User: A histidine juts from a loop of the transcriptional regulator BolA, beside a helical patch of leucines and arginines. My minibinder is modelled against that surface.

BolA sequence: MIQQRIEEKLQQAFAPQHLAVINESYMHNVPEGSESHFKVVVVTPAFEGQRLLARHRAVNSALAHELANDIHALAIHTYTPQEWQAQQESAPASPNCKGGFHLG

Starting binder: MTVIEIMEELIEKIKKAKSIREMETLALDGLYLMMSATYDKETKAHIKRLTERMFDELEGIDSVEEVARVQIEATEDEIKRIQ

A model of the two together, with the target as the first chain:
Amino acid sequence: MIQQRIEEKLQQAFAPQHLAVINESYMHNVPEGSESHFKVVVVTPAFEGQRLLARHRAVNSALAHELANDIHALAIHTYTPQEWQAQQESAPASPNCKGGFHLG
Amino acid sequence: MTVIEIMEELIEKIKKAKSIREMETLALDGLYLMMSATYDKETKAHIKRLTERMFDELEGIDSVEEVARVQIEATEDEIKRIQ
Repeated sequence: MIQQRIEEKLQQAFAPQHLAVINESYMHNVPEGSESHFKVVVVTPAFEGQRLLARHRAVNSALAHELANDIHALAIHTYTPQEWQAQQESAPASPNCKGGFHLG
Repeated sequence: MTVIEIMEELIEKIKKAKSIREMETLALDGLYLMMSATYDKETKAHIKRLTERMFDELEGIDSVEEVARVQIEATEDEIKRIQ
């Protein structure tokens, strides 16, 4: 329902070579069957030359309605195809699963 | 962690970061954690304002020092508004 709408909007906005929309609500203290927390992985050549913040702005804009009305939290992972291949075609876990800020 | 604690941790991590990509990753992870840490509508509005400010004020800035300064100032301002 909400997951399918997110998939459709991201396909329209980015025509991604790889798209994953993952309901992560079960990882939070919410009722079973909730659609409140999502992770999205968007892989598209359209991100070439764009900084991470610009890519996130574009994803937020494509999902503005859902972020305002349906989704509590959205984890966004954006890649070019070259970046995606370098990551062994695997996205990082959401920050809460790895104890917050794992960049250090 | 509370939203304020996440904001404070974000500031400290940004101060130690060595690249714009690292700073942007920290900010985006932090914003997600902040939204996940609260269901309070007023607090969520502060987090959304911080997000929009980061999108708007960092556009076109290519200096590591300036990115860090803008991200830290924006986050400090929101801490003050919540408190």

Advisor: The binder's second helix lies across the site, reaching that histidine, BolA H72. Its third helix meets BolA L53 and R57, and its first meets BolA F101. All structures and outcomes here are computed, not measured, and may be mistaken. Each variant is compared with the working design, the best so far, and its mutations carry forward only if it improves on that design.

User: Binder L26, in helix 2, grazes BolA F101. Is L26E bad news for binding?

Advisor: No, the prediction is neutral. Glutamate finds no lasting partner, and binder I6 slips off BolA F101. The leucine probably contributes little.

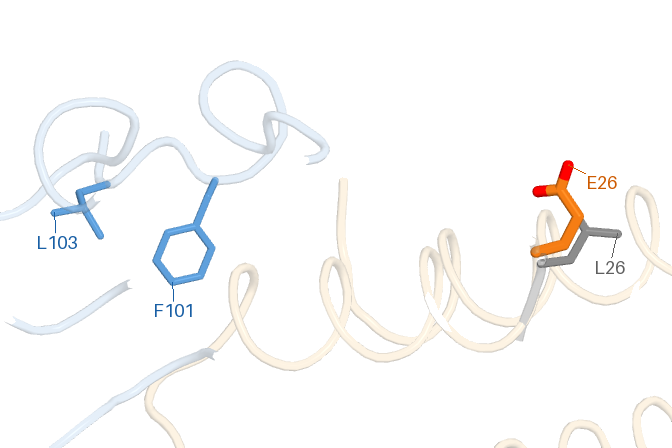
L26E near BolA F101 and L103, with the old side chain gray, the new one orange and target residues blue. These views use one predicted model apiece and draw its polar contacts as dashes; some don't hold up in repeat predictions, and the text doesn't count them.

User: Binder F55, in helix 3, rests against BolA L53, H56, R57 and N60. Is binding lost with F55Y?

Advisor: No, a large gain is predicted, and F55Y enters the working design. Tyrosine still lies against BolA L53, H56 and R57, and now hydrogen-bonds to H56 and N60. Binder E52 also replaces E59 in a salt bridge to BolA R57. The added hydroxyl likely satisfies the polar rim of this patch while the ring preserves the packing.

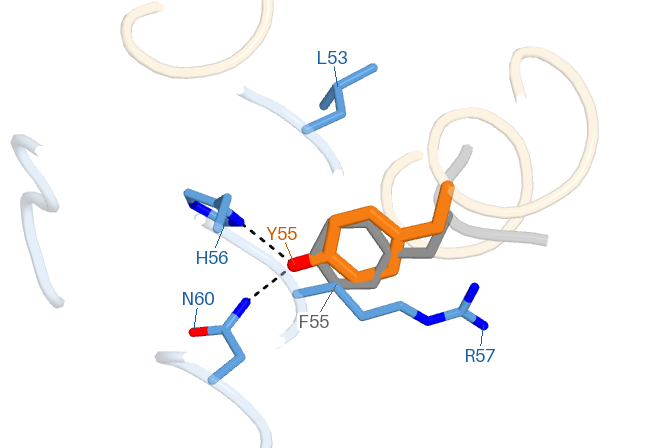
F55Y with BolA L53, H56, R57 and N60.

User: Binder R21, in helix 2, touches BolA L52 and pairs with E83, close to the like-charged R55. Binder L58, in helix 3, contacts BolA L53. Does R21G/L58P strengthen, weaken or preserve binding?

Advisor: It weakens it greatly, by this estimate. Glycine has no stable contact, proline only skims BolA R51, and the binder loses its K44 hydrogen bond and D62 salt bridge. Both replacements tend to destabilize helices, so either could be responsible.

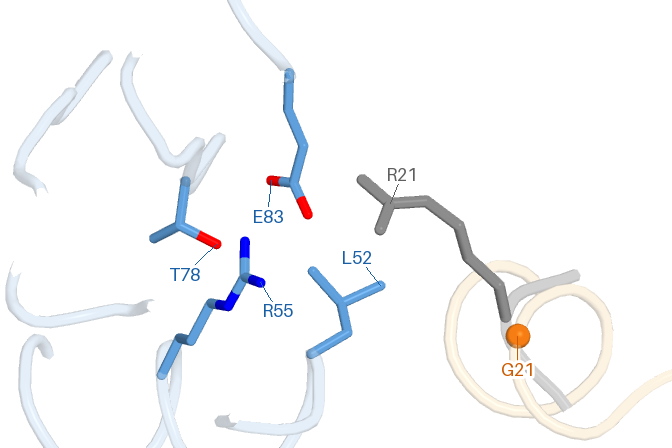
R21G with BolA L52, R55 and E83.

User: Binder E24, in helix 2, forms a salt bridge with BolA R51 and hydrogen-bonds to the backbone of L52 and L53. Does E24L gain or lose affinity?

Advisor: It loses much of its predicted affinity. No reliable pose emerges, so the new contacts are unknown. Leucine cannot accept hydrogen bonds from the backbone at the start of BolA's helix, which may remove an anchor.

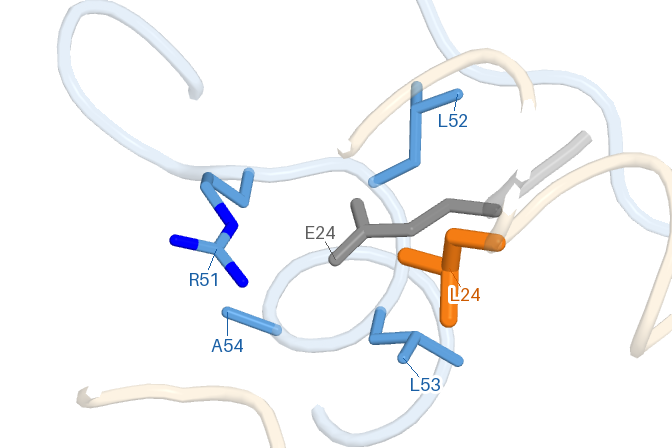
E24L, laid onto the earlier design's pose, with BolA R51, L52, L53 and A54.

User: E24Q/L58H changes that same glutamate and the binder leucine beside BolA L53. Does it give BolA a stronger partner?

Advisor: No, a weaker one is predicted. Glutamine keeps the backbone hydrogen bonds but lacks the salt bridge, while histidine touches BolA L53 and bonds to the backbone of R51. The retained bonds may explain why the loss is milder than with E24L, though the effects of the missing charge and the histidine cannot be separated.

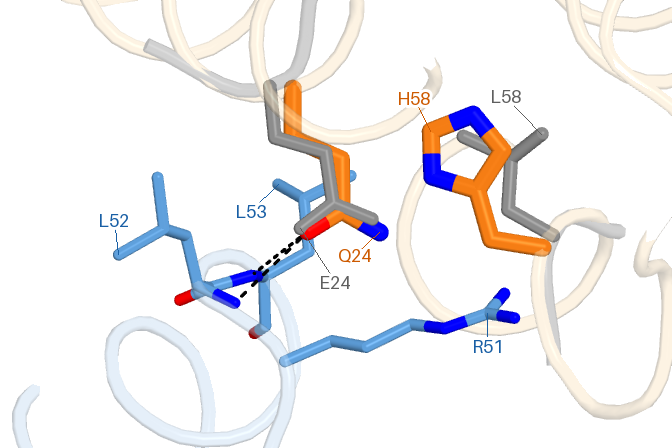
E24Q/L58H with BolA R51, L52 and L53.

User: Binder I20 leans on BolA R51. Is I20P bad news?

Advisor: No, predicted binding is about level. Proline makes no persistent contact and binder D62 loses its salt bridge, while binder M54 reaches BolA L53. This position lies near the start of helix 2, where proline is probably easier to accommodate.

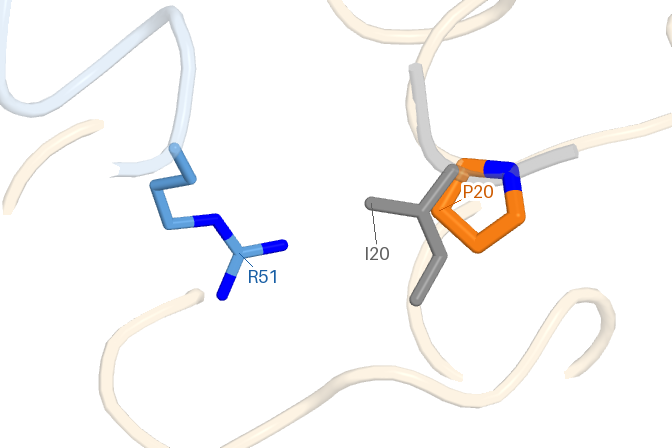
I20P beside BolA R51.

User: Is binding lost with R21N, which replaces the binder arginine that meets BolA L52 and E83?

Advisor: No, it is predicted to hold. Asparagine just brushes BolA L52, the salt bridge goes, and binder L58 leaves BolA L53. Those contacts seem dispensable, suggesting that R21G/L58P suffers more from its effect on the backbone.

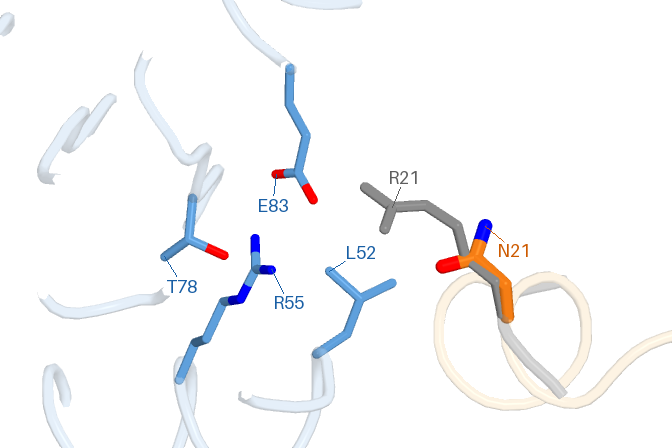
R21N with BolA L52, R55 and E83.

User: Binder L33, in helix 2, touches BolA F101, and binder V67, in helix 4, scarcely reaches BolA R51. What is your estimate for L33Y/V67M?

Advisor: Binding is preserved, by this estimate. Tyrosine contacts BolA P95 as well as F101, and methionine stays marginal. Binder E24 loses its salt bridge without evident cost, so its backbone bonds may matter more.

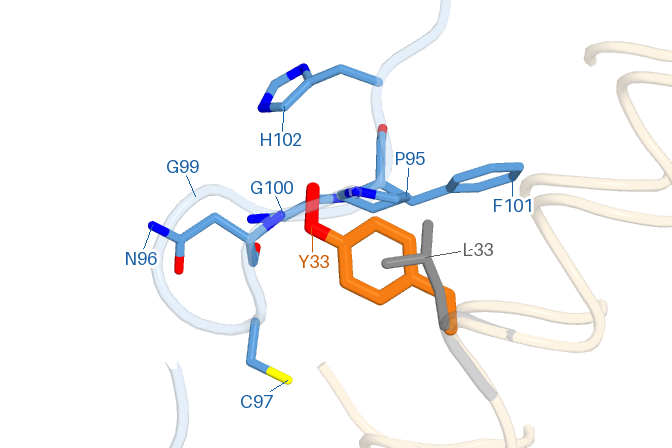
L33Y with BolA P95, N96, C97 and F101.

User: Neither binder I4, in helix 1, nor D29, in helix 2, holds a steady contact in the working design. Does I4V/D29E gain or lose affinity?

Advisor: Neither; modelled affinity is conserved. Valine stays clear of BolA, while the longer glutamate reaches its P95, F101 and H102, bonding to the H102 backbone. Nearby binder residues also gain contacts with this loop, which may be too flexible to reward them.

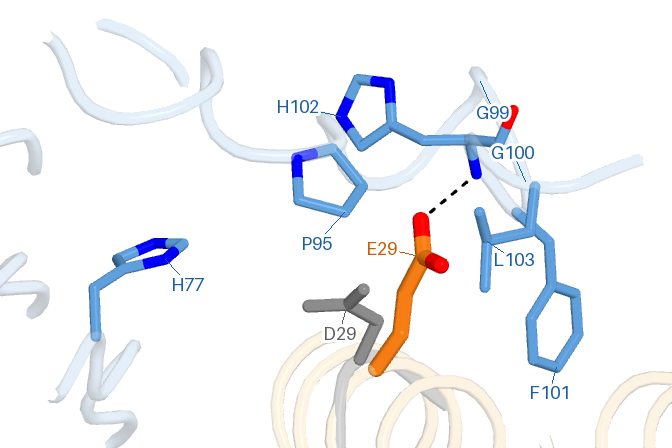
D29E with BolA P95, F101, H102 and L103.

User: Binder L28, in helix 2, sits against BolA L52, L53 and H56. Does L28F make a stronger partner?

Advisor: No, an equivalent one, as predicted. The ring meets the same residues, while binder L58 loses its packing and E59 takes over E52's salt bridge. The patch apparently accepts extra bulk without benefiting.

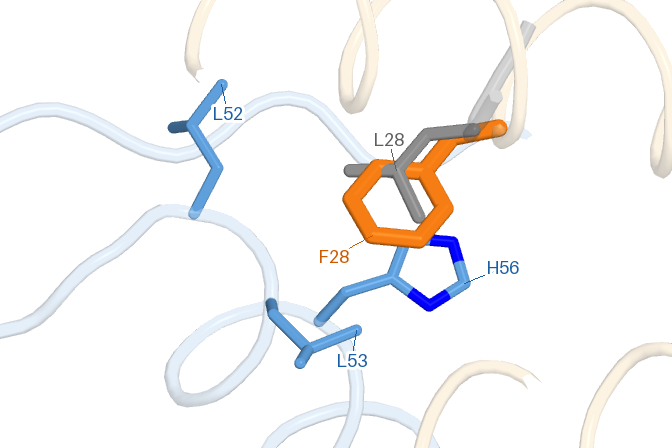
L28F with BolA L52, L53 and H56.

User: Binder S36, late in helix 2, lightly touches BolA H28, H37, H72 and A73. Is S36V bad news for binding?

Advisor: No, good news: predicted binding rises, and S36V joins the working design. Valine settles against BolA H28. A small nonpolar branch probably fills this space better than serine and avoids partly burying a hydroxyl.

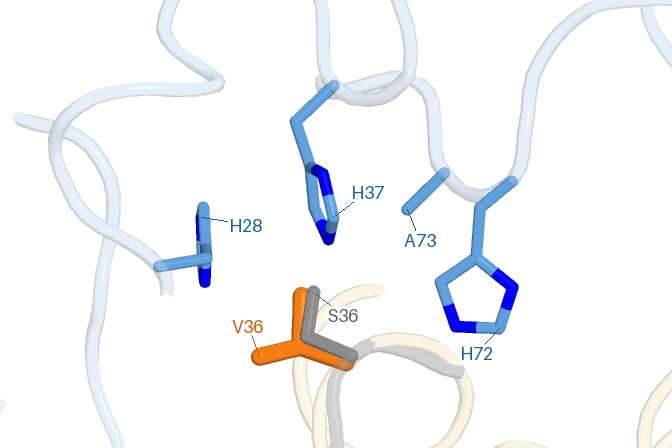
S36V with BolA H28, H37, H72 and A73.

User: Binder E9, in helix 1, contacts BolA F101, and binder L33 now meets BolA N96, C97 and F101. Is binding lost with E9H/L33W?

Advisor: No, it is preserved in the prediction. Histidine only grazes BolA F101, and tryptophan keeps F101 alone. Binder Y32 leaves BolA P95, and binder K44 loses its hydrogen bond. The contacts do not explain why these losses are tolerated.

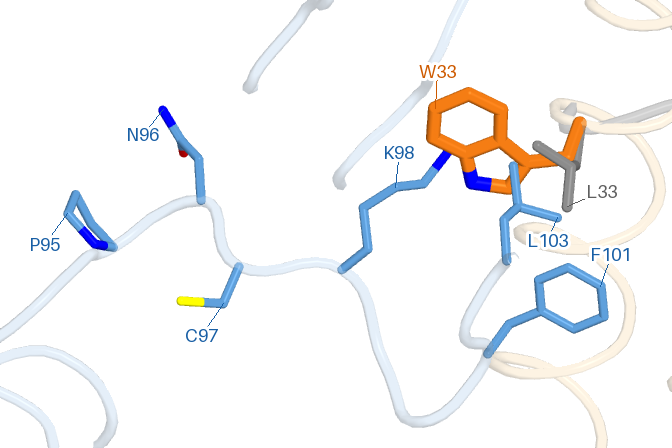
L33W with BolA P95, N96, C97 and F101.

User: Binder L26 skims BolA F101, and binder D56, in helix 3, pairs with BolA R57. Does L26R/D56L strengthen, weaken or preserve binding?

Advisor: It preserves it, by this estimate. Arginine finds no steady partner, leucine hardly reaches BolA R57, and binder L10 and K13 come away from BolA F101. Binder E52 may compensate for the lost salt bridge by pairing with the same arginine.

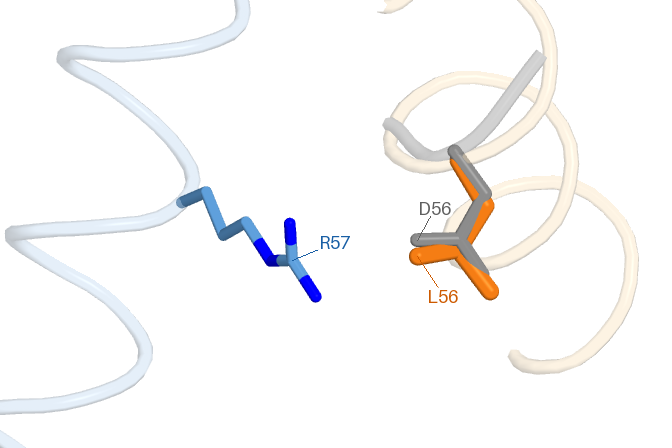
D56L beside BolA R57.

User: Binder M1, at the chain's tip, brushes BolA C97, and binder T25, in helix 2, brushes BolA L52. Does M1L/T25I gain or lose affinity?

Advisor: Neither, according to the prediction. Isoleucine rests more fully on BolA L52, the new leucine has no lasting contact, and binder L33 loses BolA N96 and C97. Small gains and losses may cancel.

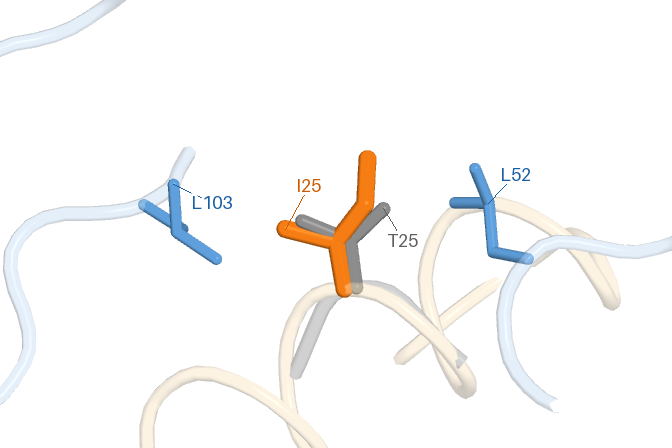
T25I with BolA L52 and L103.

User: Binder L28 contacts BolA L52, L53 and H56, while binder K44, in helix 3, touches and hydrogen-bonds to BolA H72. Does L28I/K44R make a stronger partner?

Advisor: Yes, a stronger one is predicted, and both mutations carry forward. Isoleucine keeps the same neighbours. Arginine retains lysine's contacts and adds a bond to the backbone of BolA H72, although binder T38 loses its own bond to that histidine and L58 loses its packing. Arginine's extra hydrogen-bond donors may help, as may isoleucine's shape, but neither mutation is tested alone.

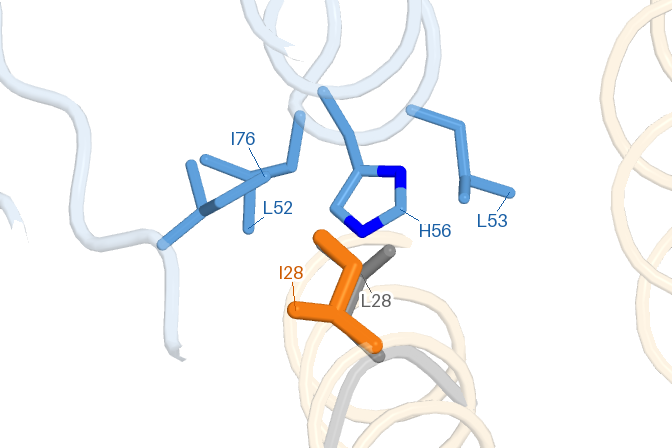
L28I with BolA L52, L53, H56 and I76.

User: Binder M54, in helix 3, only just reaches BolA L53. Is M54L bad news?

Advisor: No, the predicted effect is neutral. Leucine is equally peripheral, and binder L58 gains a backbone hydrogen bond to BolA R51. Either nonpolar side chain seems adequate here.

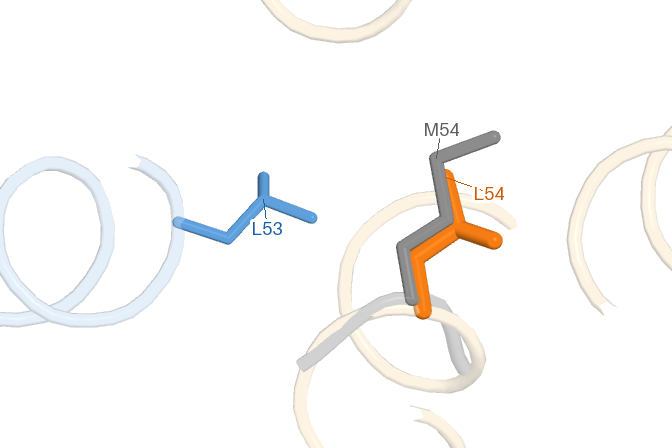
M54L beside BolA L53.

User: Binder E9 lies against BolA F101, and binder E24 engages BolA R51, L52 and L53. Is binding lost with E9I/E24V?

Advisor: Yes, predicted binding declines sharply. Isoleucine still meets BolA F101, but valine touches only L52, with no hydrogen bonds or salt bridge. The pose shifts, rearranging contacts around BolA F101 and L103. Given the E24L result, E24V is the likelier cause.

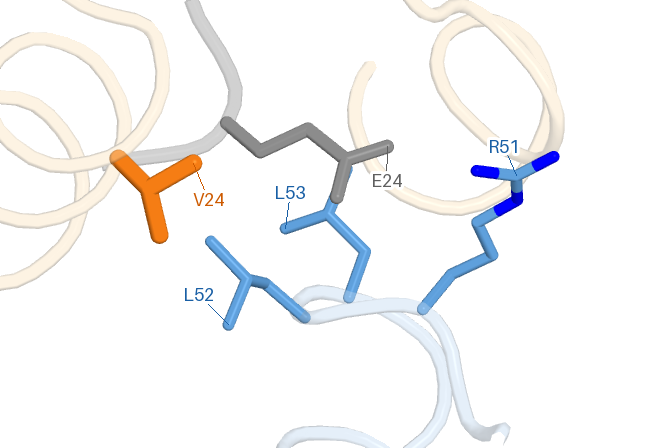
E24V with BolA R51, L52 and L53.

User: Which design comes out best overall?

Advisor: The one carrying L28I/S36V/K44R/F55Y, which has a confidently modelled interface and is predicted to bind far better than the start.

Its sequence: MTVIEIMEELIEKIKKAKSIREMETLAIDGLYLMMVATYDKETRAHIKRLTERMYDELEGIDSVEEVARVQIEATEDEIKRIQ

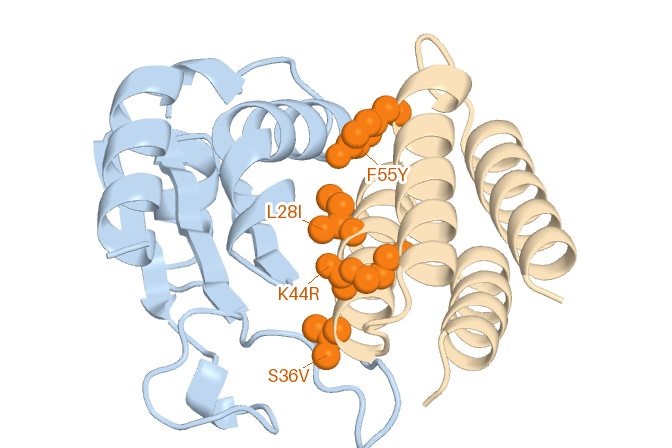
The final complex, with BolA pale blue, the binder pale orange and side chains that differ from the start as orange spheres.

User: What does BolA want from a binder?

Advisor: The predictions favor glutamate at binder position 24, bonding to the backbone of BolA L52 and L53 beside R51, and tyrosine at 55, combining ring packing with hydrogen bonds to BolA H56 and N60. They also favor a small nonpolar side chain, valine, at 36 against BolA H28. Isoleucine at 28 on BolA's leucine patch and arginine at 44 on its H72 are supported as a pair.

Changes facing BolA's F101 loop make little predicted difference, and the salt bridges from binder positions 21 and 56 look replaceable. The predictions argue against nonpolar residues at 24, and against combining glycine at 21 with proline at 58 in the helices that carry the interface.